# Mutations at the interface of an antibody Fv with Kurthia phosphoglycerate mutase

The target is a phosphoglycerate mutase from Kurthia, or possibly one domain of it. The site spans helices and loops, combining exposed aromatic side chains with acidic and basic patches. All structures and binding outcomes here are computed predictions, not measurements.

Target sequence: MVTLYITRHGQTEWNVQERIQGWFDSPLTNYGKDQANALCKRLSSTPFIAAYSSPSGRALETAKLILQGHQTPLFIKHELKEINVAEWQGMLVQKIKQQYPEAYDNYIHHAECFESLEGENYYDVLERAKKIIDKIEGKYEQDDNILVVTHSIVKKVLINYFLGHSIDQLCDSPHIDGTSLTIVHLENGHATIEKVGCVEHMPPKTRFSH

Starting Fv: VH: QVQLVQSGAEVKKPGSSVKVSCKASGYTFTLPIAHWVRQAPGQGLEWIGYIPTQTGIAEYNQKFKDKATITADESTNTAYMELSSLRSEDTAVYYCARLLKRGSYWGQGTLVTVSS VL: DIQMTQSPSTLSASVGDRVTITCSASSSLSYIHWYQQKPGKAPKLLIYTTSKLASGVPARFSGSGSGTEFTLTISSLQPDDFATYYCHQNDYYPYTFGQGTKVEVK

Predicted complex (target, then binder):
């Protein structure tokens, strides 16, 4: 039984601005760094044998902050990148809603219907995310703890997959907060979820983090 | 039908710069993403970068980050690539392209020749 | 950077031959694409997502592979198929192409 500790990167400047990021990147805010440091403290006694991060700067910085005080090897995996939303990358969500109202509605509410002409759909994300999960399960043994630092859509897709749900059930998933913690046990190709999106480590939001 | 029409061939001296344009035409739609690819004489294809035209935020191959500047003008449905500090090694055909999942559209290519 | 290495670099063949081109990636990829380029022309997408035919591409073309090893196959070479073929990955920045395989008349 391998245990996955799956989290989303901390809050970024584009999260605050309400810009979609995808394969583009923006820096962690000070609050985003505080989120990662809080998770670092929460996980300080967890012995990680390895960590896996998206190559995006926001995910990699979050992973490095969580692993302070650990001697854990950190591997960068492109399978953990956020959904590629092509021409939406860097756009204000408000402008996307205005210019692409049907596609944006699908993106939020009907994941099975969402398409992008140059980017990814949710099935593309599922397929690549499954590959890294299978590789981790095949590589590590009983009682091994693995940190996984990724993004909102990837985390939602993985949780949905571990629950045995199809992509059309994704819209029922709760919001994924930055550094929220999901704990999953993998054994013989079966997943058991211990925690979903736990935020007990999060610092209180202040008016200066607005 | 989508067509990408590039500016004409250029002959430049070392140390100068050149700006290549790429306009979508023959079909009334926005060119949402423009990719730039080069091909040196007798050589293969090298990806330079791309730009979503609505944001104007380009992503670059690090090899070309100090050589190329990719921009877009959404109002004219045109993408641009400027090459600076030209050297003879920059002699190539430069393509703009839209790289869709099920197809691709390419400009005709722009030959940039750098010689003394 | 992901290196894409094609084999062979040049292939001499006759009309009707079965042609196989391989592409080896320096790291595991989710999928690759194949482009065809004729002299003096821009490249043309042939195969996307490893095995799917682009619009208007004849069924004699096929693609396969996974991980680091991919192939393009032409089941019965036609006169129009003498060209240079490139594999392409857009999974990792920077996007990269193979060095090309020229298929020429025997």

Numbering is sequential along each chain. Heavy-chain and light-chain residues belong to the Fv. Each mutant is built from and compared with the baseline, the best design so far.

## CDR-H3 and the light-chain loops

The affinity of the mutant with heavy-chain Leu100→Trp and light-chain Asp91→Val is estimated to be far lower than the baseline's. Beforehand, the leucine grazes target Leu117 and the aspartate's backbone hydrogen-bonds to target Lys81. The mutant cannot be placed reliably, so added bulk and lost charge remain only possible causes. Neither mutation is kept.

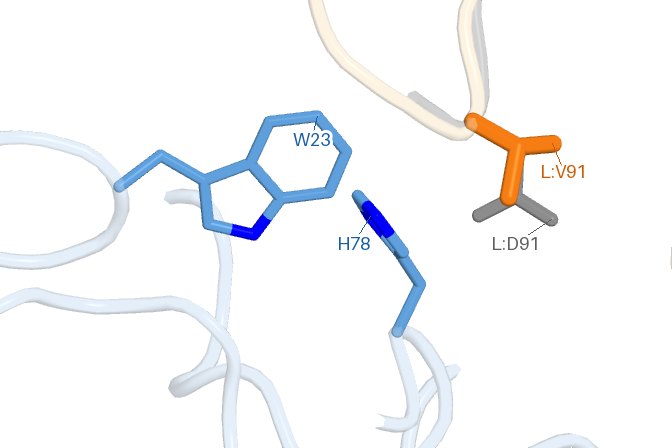
Light-chain Asp91→Val is overlaid on the baseline pose, with the old side chain gray, the new one orange, and target Trp23 and His78 blue. Throughout, dashed lines are the polar contacts of just the one model drawn; the discussion ignores those that don't recur across predictions.

Carrying light-chain Ser30→Asn, the Fv is predicted to bind more strongly than the baseline. Serine only skims target Arg128 and Lys131, whereas asparagine rests against the arginine and hydrogen-bonds to the lysine. The longer amide side chain probably reaches this basic patch more easily. This mutant becomes the baseline.

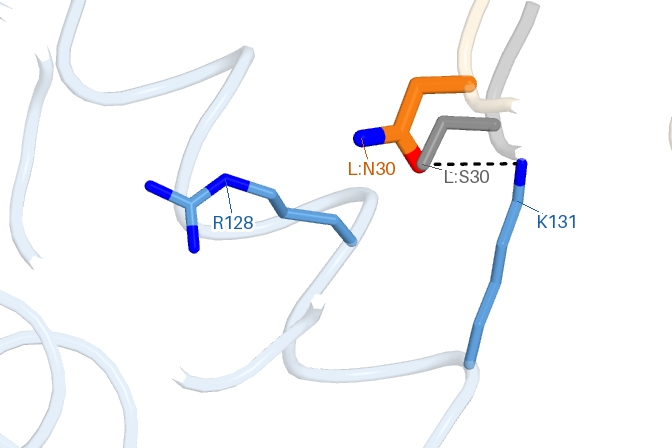
Light-chain Ser30→Asn is shown with target Arg128 and Lys131.

## CDR-H2, CDR-H3 and CDR-L1

Heavy-chain Ile57→Leu and Lys101→Arg are evaluated together, giving a tighter predicted binder than the baseline. Leucine preserves the contacts with target Trp14 and Phe24. Arginine keeps lysine's hydrogen bonds to the target backbone at Leu117 and Gly119 and its salt bridge with Asp124, and adds packing against Leu117 and Glu118. Its broad guanidinium group may suit this acidic stretch, although neither mutation is tested alone. Both are carried forward.

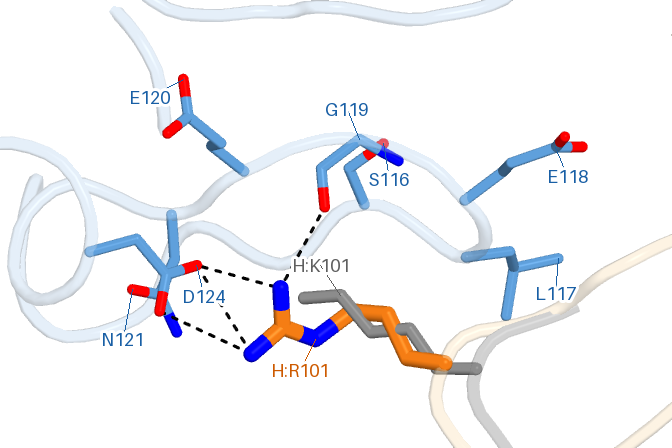
Heavy-chain Lys101→Arg is shown with target Ser116 to Asn121 and Asp124.

With heavy-chain Leu99→Phe and Arg101→Met, estimated affinity falls far below the baseline's. The leucine lies at the edge of target Glu118, while the arginine engages that loop and Asp124. No dependable pose emerges. Methionine cannot form the salt bridge, and phenylalanine might crowd the loop. Both are discarded.

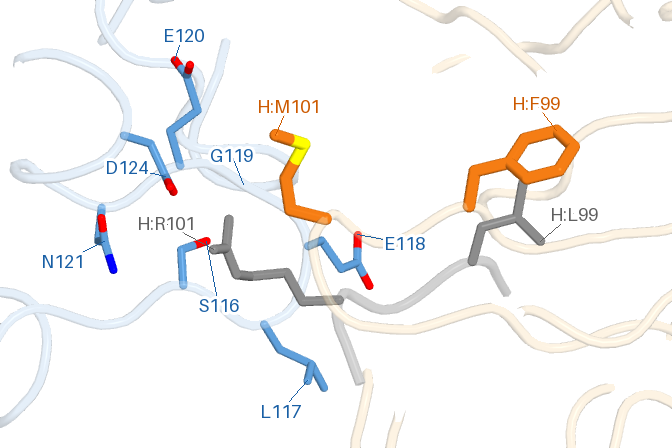
Heavy-chain Arg101→Met and Leu99→Phe are shown with target Ser116 to Asn121 and Asp124.

Carrying heavy-chain Thr53→Leu and Gln54→Gly with light-chain Asn30→Thr, the Fv forms a much weaker predicted interaction than the baseline. Heavy-chain position 53 has no persistent contact in either form. Glutamine contacts target Met91 and hydrogen-bonds to Lys95 and Gln99, whereas glycine offers only a backbone bond to Lys95. The light-chain threonine meets target Glu127 instead of Arg128 and Lys131, and heavy-chain Leu57 loses target Phe24. These losses plausibly add up, and the baseline stands.

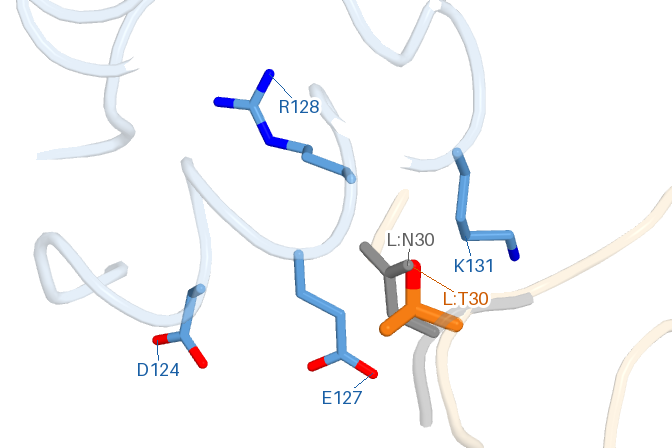
Light-chain Asn30→Thr is shown with target Asp124, Glu127, Arg128 and Lys131.

## The light-chain tyrosines, CDR-H3 and CDR-H1

Heavy-chain Leu99→Ile is evaluated with light-chain Tyr92→Phe and Tyr93→Phe, and the result is a far looser predicted binder than the baseline. Before mutation, the leucine brushes target Glu118, and the tyrosines lie against target His78 and Trp23, respectively. The mutant has no reliable pose, so contacts cannot explain why such conservative changes cost so much. None is retained.

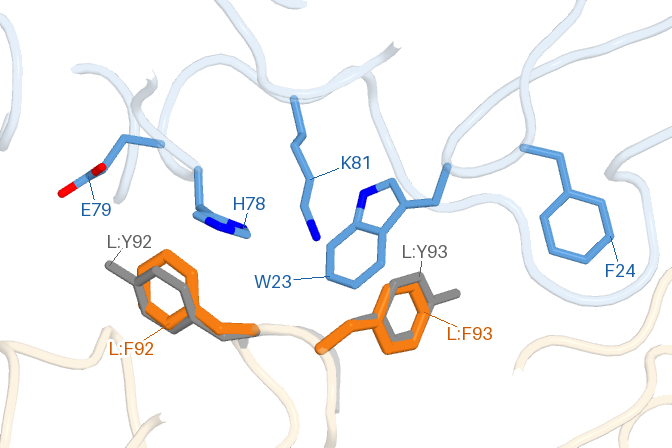
Light-chain Tyr92→Phe and Tyr93→Phe are overlaid on the baseline pose beside target Trp23, Phe24, His78, Glu79 and Lys81.

The light-chain Tyr93→Leu mutant's affinity is estimated to be far lower than the baseline's. Tyrosine lies against target Trp23, but leucine makes no lasting target contact, and heavy-chain Gln54 loses its hydrogen bond to target Lys95. In this background, the smaller side chain apparently fails to hold the indole ring. Tyrosine stays.

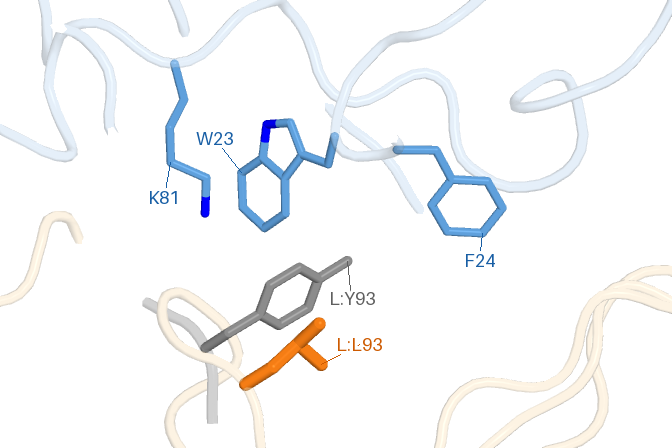
Light-chain Tyr93→Leu is shown with target Trp23, Phe24 and Lys81.

Carrying heavy-chain Leu100→Phe and light-chain Tyr92→Arg, the Fv forms a weaker modelled interaction than the baseline. The positions keep their respective contacts with target Leu117 and His78, and light-chain Tyr31 gains a hydrogen bond to target Glu120. The contacts therefore do not explain the decline. Both mutations are dropped.

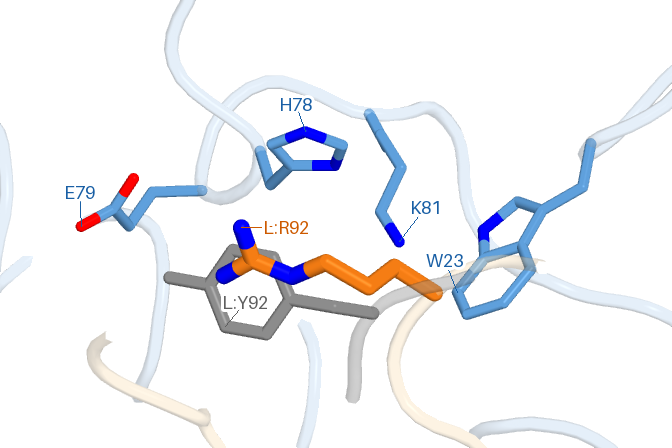
Light-chain Tyr92→Arg is shown with target Trp23, His78, Glu79 and Lys81.

The combination of heavy-chain Ile33→Trp with light-chain Tyr31→Phe and Tyr95→Phe yields a much looser predicted binder than the baseline. Isoleucine fits against target Ala86, Glu87 and Glu118. Light-chain Tyr31 grazes target Asp124, and light-chain Tyr95 grazes target Trp23 and Asn84. Tryptophan may be too large, or the lost hydroxyls may matter, but there is no trustworthy pose to inspect. The baseline is unchanged.

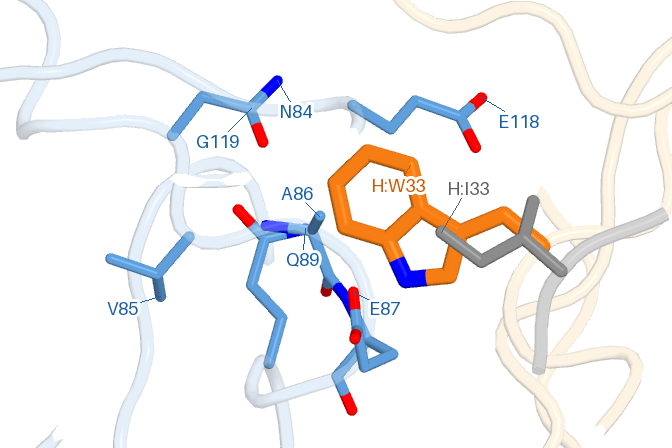
Heavy-chain Ile33→Trp is overlaid on the baseline pose among target residues including Ala86, Glu87 and Glu118.

## CDR-H2 and the light-chain loops

The mutant with heavy-chain Thr28→Gly and Pro52→Leu and light-chain Lys52→Asn has a higher estimated affinity than the baseline. Leucine keeps proline's contact with target Phe24 and extends to Gln89, although heavy-chain Arg101 loses its packing against target Glu118. The other mutated positions make no sustained target contact before or after. Leucine's reach is a plausible contributor, but its effect is not isolated. All three mutations are kept.

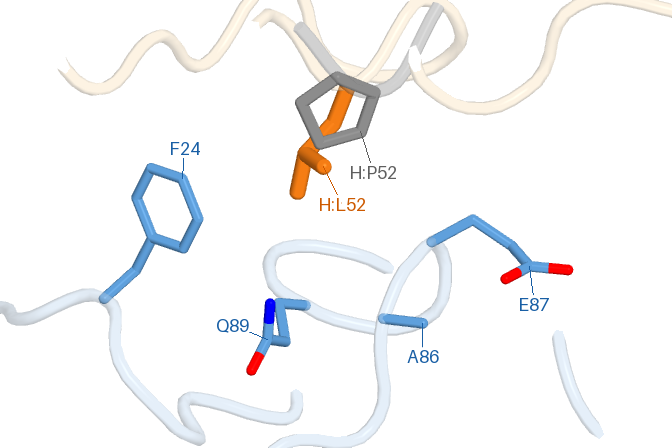
Heavy-chain Pro52→Leu is shown with target Phe24, Ala86, Glu87 and Gln89.

Carrying light-chain Tyr93→Leu in this new background, the Fv forms a predicted interaction that roughly matches the baseline's. Leucine now maintains the contact with target Trp23, while light-chain Ser28 gains a hydrogen bond to target Lys131 and light-chain Tyr31 settles against target Asp124. The mutation's cost thus seems to depend on whether the surrounding interface lets leucine reach the tryptophan. It is not adopted.

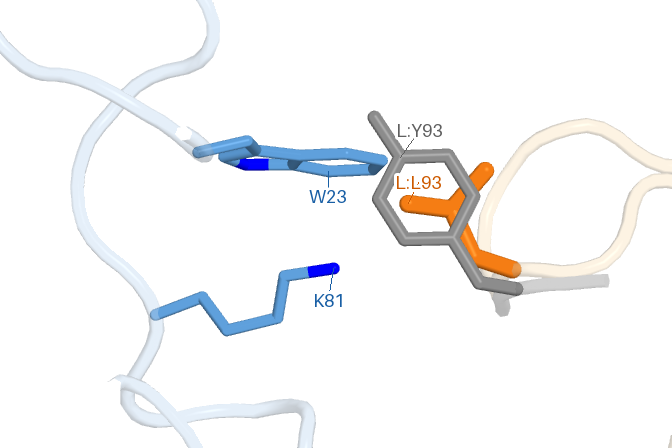
Light-chain Tyr93→Leu is shown with target Trp23 and Lys81.

Heavy-chain Leu52→Tyr is evaluated with light-chain Leu29→Phe and Tyr93→Phe, and predicted binding is far looser than the baseline's. The original residues respectively contact target Phe24 and Gln89, bond through the backbone to target Lys131, and lie against target Trp23. The mutant finds no convincing placement. Rings replacing the leucines may distort the loops, and the missing hydroxyl may also contribute. None is kept.

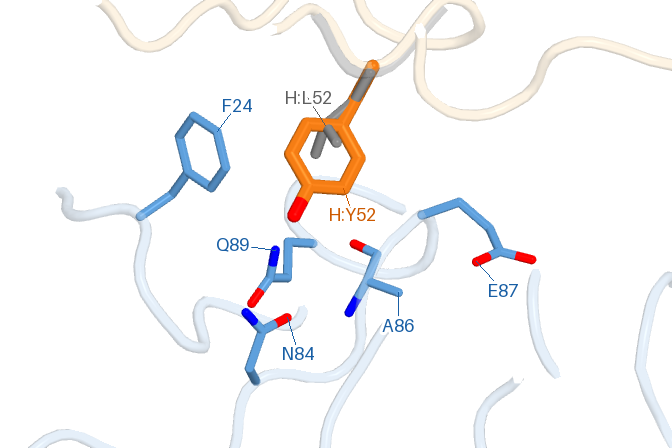
Heavy-chain Leu52→Tyr is overlaid on the baseline pose beside target Phe24, Asn84, Ala86, Glu87 and Gln89.

## CDR-H1, CDR-H2 and CDR-L3

The heavy-chain Ile33→Ala mutant's affinity is estimated to be lower than the baseline's. Isoleucine spans target Ala86, Glu87 and Glu118, whereas alanine scarcely reaches Glu118. Heavy-chain Leu52 picks up target Ala86 and Glu87, and heavy-chain Leu100 meets target Leu117, apparently without making up for the lost bulk. Isoleucine stays.

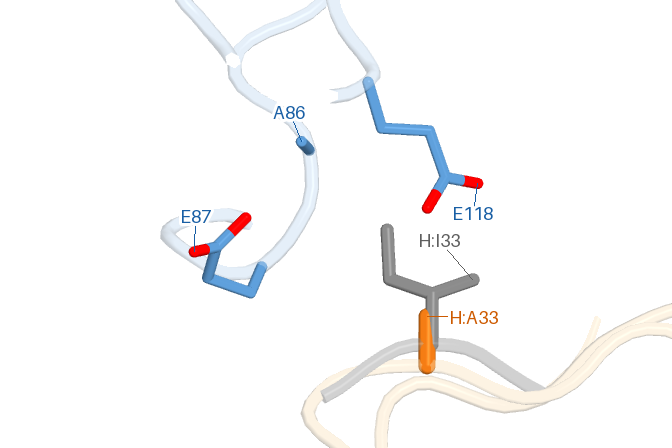
Heavy-chain Ile33→Ala is shown with target Ala86, Glu87 and Glu118.

Carrying heavy-chain Tyr50→Val and light-chain Asp91→Asn, the Fv forms a stronger predicted interaction than the baseline. Valine gives up tyrosine's contact with target Phe24. Aspartate brushes target Trp23 and Lys81, and asparagine only Trp23. The gains lie elsewhere: heavy-chain Leu100 and Arg101 press against target Leu117 and Glu118, respectively, and light-chain Ser28 hydrogen-bonds to target Lys131. The pair may let the Fv seat differently, and both are retained.

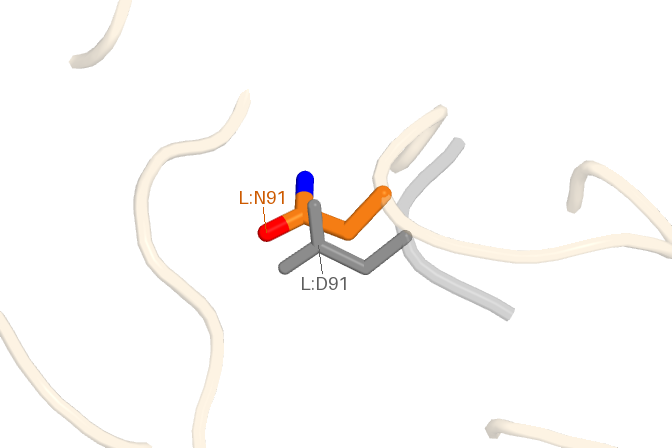
Light-chain Asp91→Asn is shown, with no target residue near enough to be drawn.

## The whole interface

The best design combines heavy-chain Thr28→Gly, Tyr50→Val, Pro52→Leu, Ile57→Leu and Lys101→Arg with light-chain Ser30→Asn, Lys52→Asn and Asp91→Asn. Its interface is modelled with confidence, and its predicted binding is far stronger than the starting Fv's.

Final Fv: VH: QVQLVQSGAEVKKPGSSVKVSCKASGYGFTLPIAHWVRQAPGQGLEWIGVILTQTGLAEYNQKFKDKATITADESTNTAYMELSSLRSEDTAVYYCARLLRRGSYWGQGTLVTVSS VL: DIQMTQSPSTLSASVGDRVTITCSASSSLNYIHWYQQKPGKAPKLLIYTTSNLASGVPARFSGSGSGTEFTLTISSLQPDDFATYYCHQNNYYPYTFGQGTKVEVK

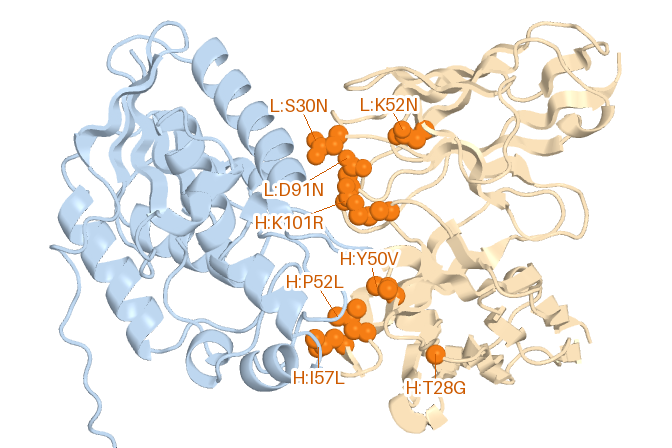
The whole complex shows the target in pale blue, the Fv in pale orange, and side chains that differ from the start as orange spheres.

The predictions favor a long, positive side chain at heavy-chain 101, lying along target Leu117 to Gly119 and pairing with Asp124. Heavy-chain His35 and Arg98 supply polar partners for target Glu118. Medium aliphatic residues appear to suit heavy-chain 33, against target Ala86 and Glu87, and heavy-chain 52 and 57, around target Phe24. Amides are favored at light-chain 30, facing target Lys131, and less certainly at heavy-chain 54, facing target Met91 and Gln99. Light-chain Tyr92 and Tyr93 cover target His78 and Trp23, with leucine tolerated at the latter position in only one background.

The predictions argue against shrinking heavy-chain Ile33. They also disfavor combinations that remove the charge at heavy-chain 101, strip hydroxyls from light-chain tyrosines, or replace aliphatic loop residues with aromatic ones, although the individual costs of those changes remain unresolved.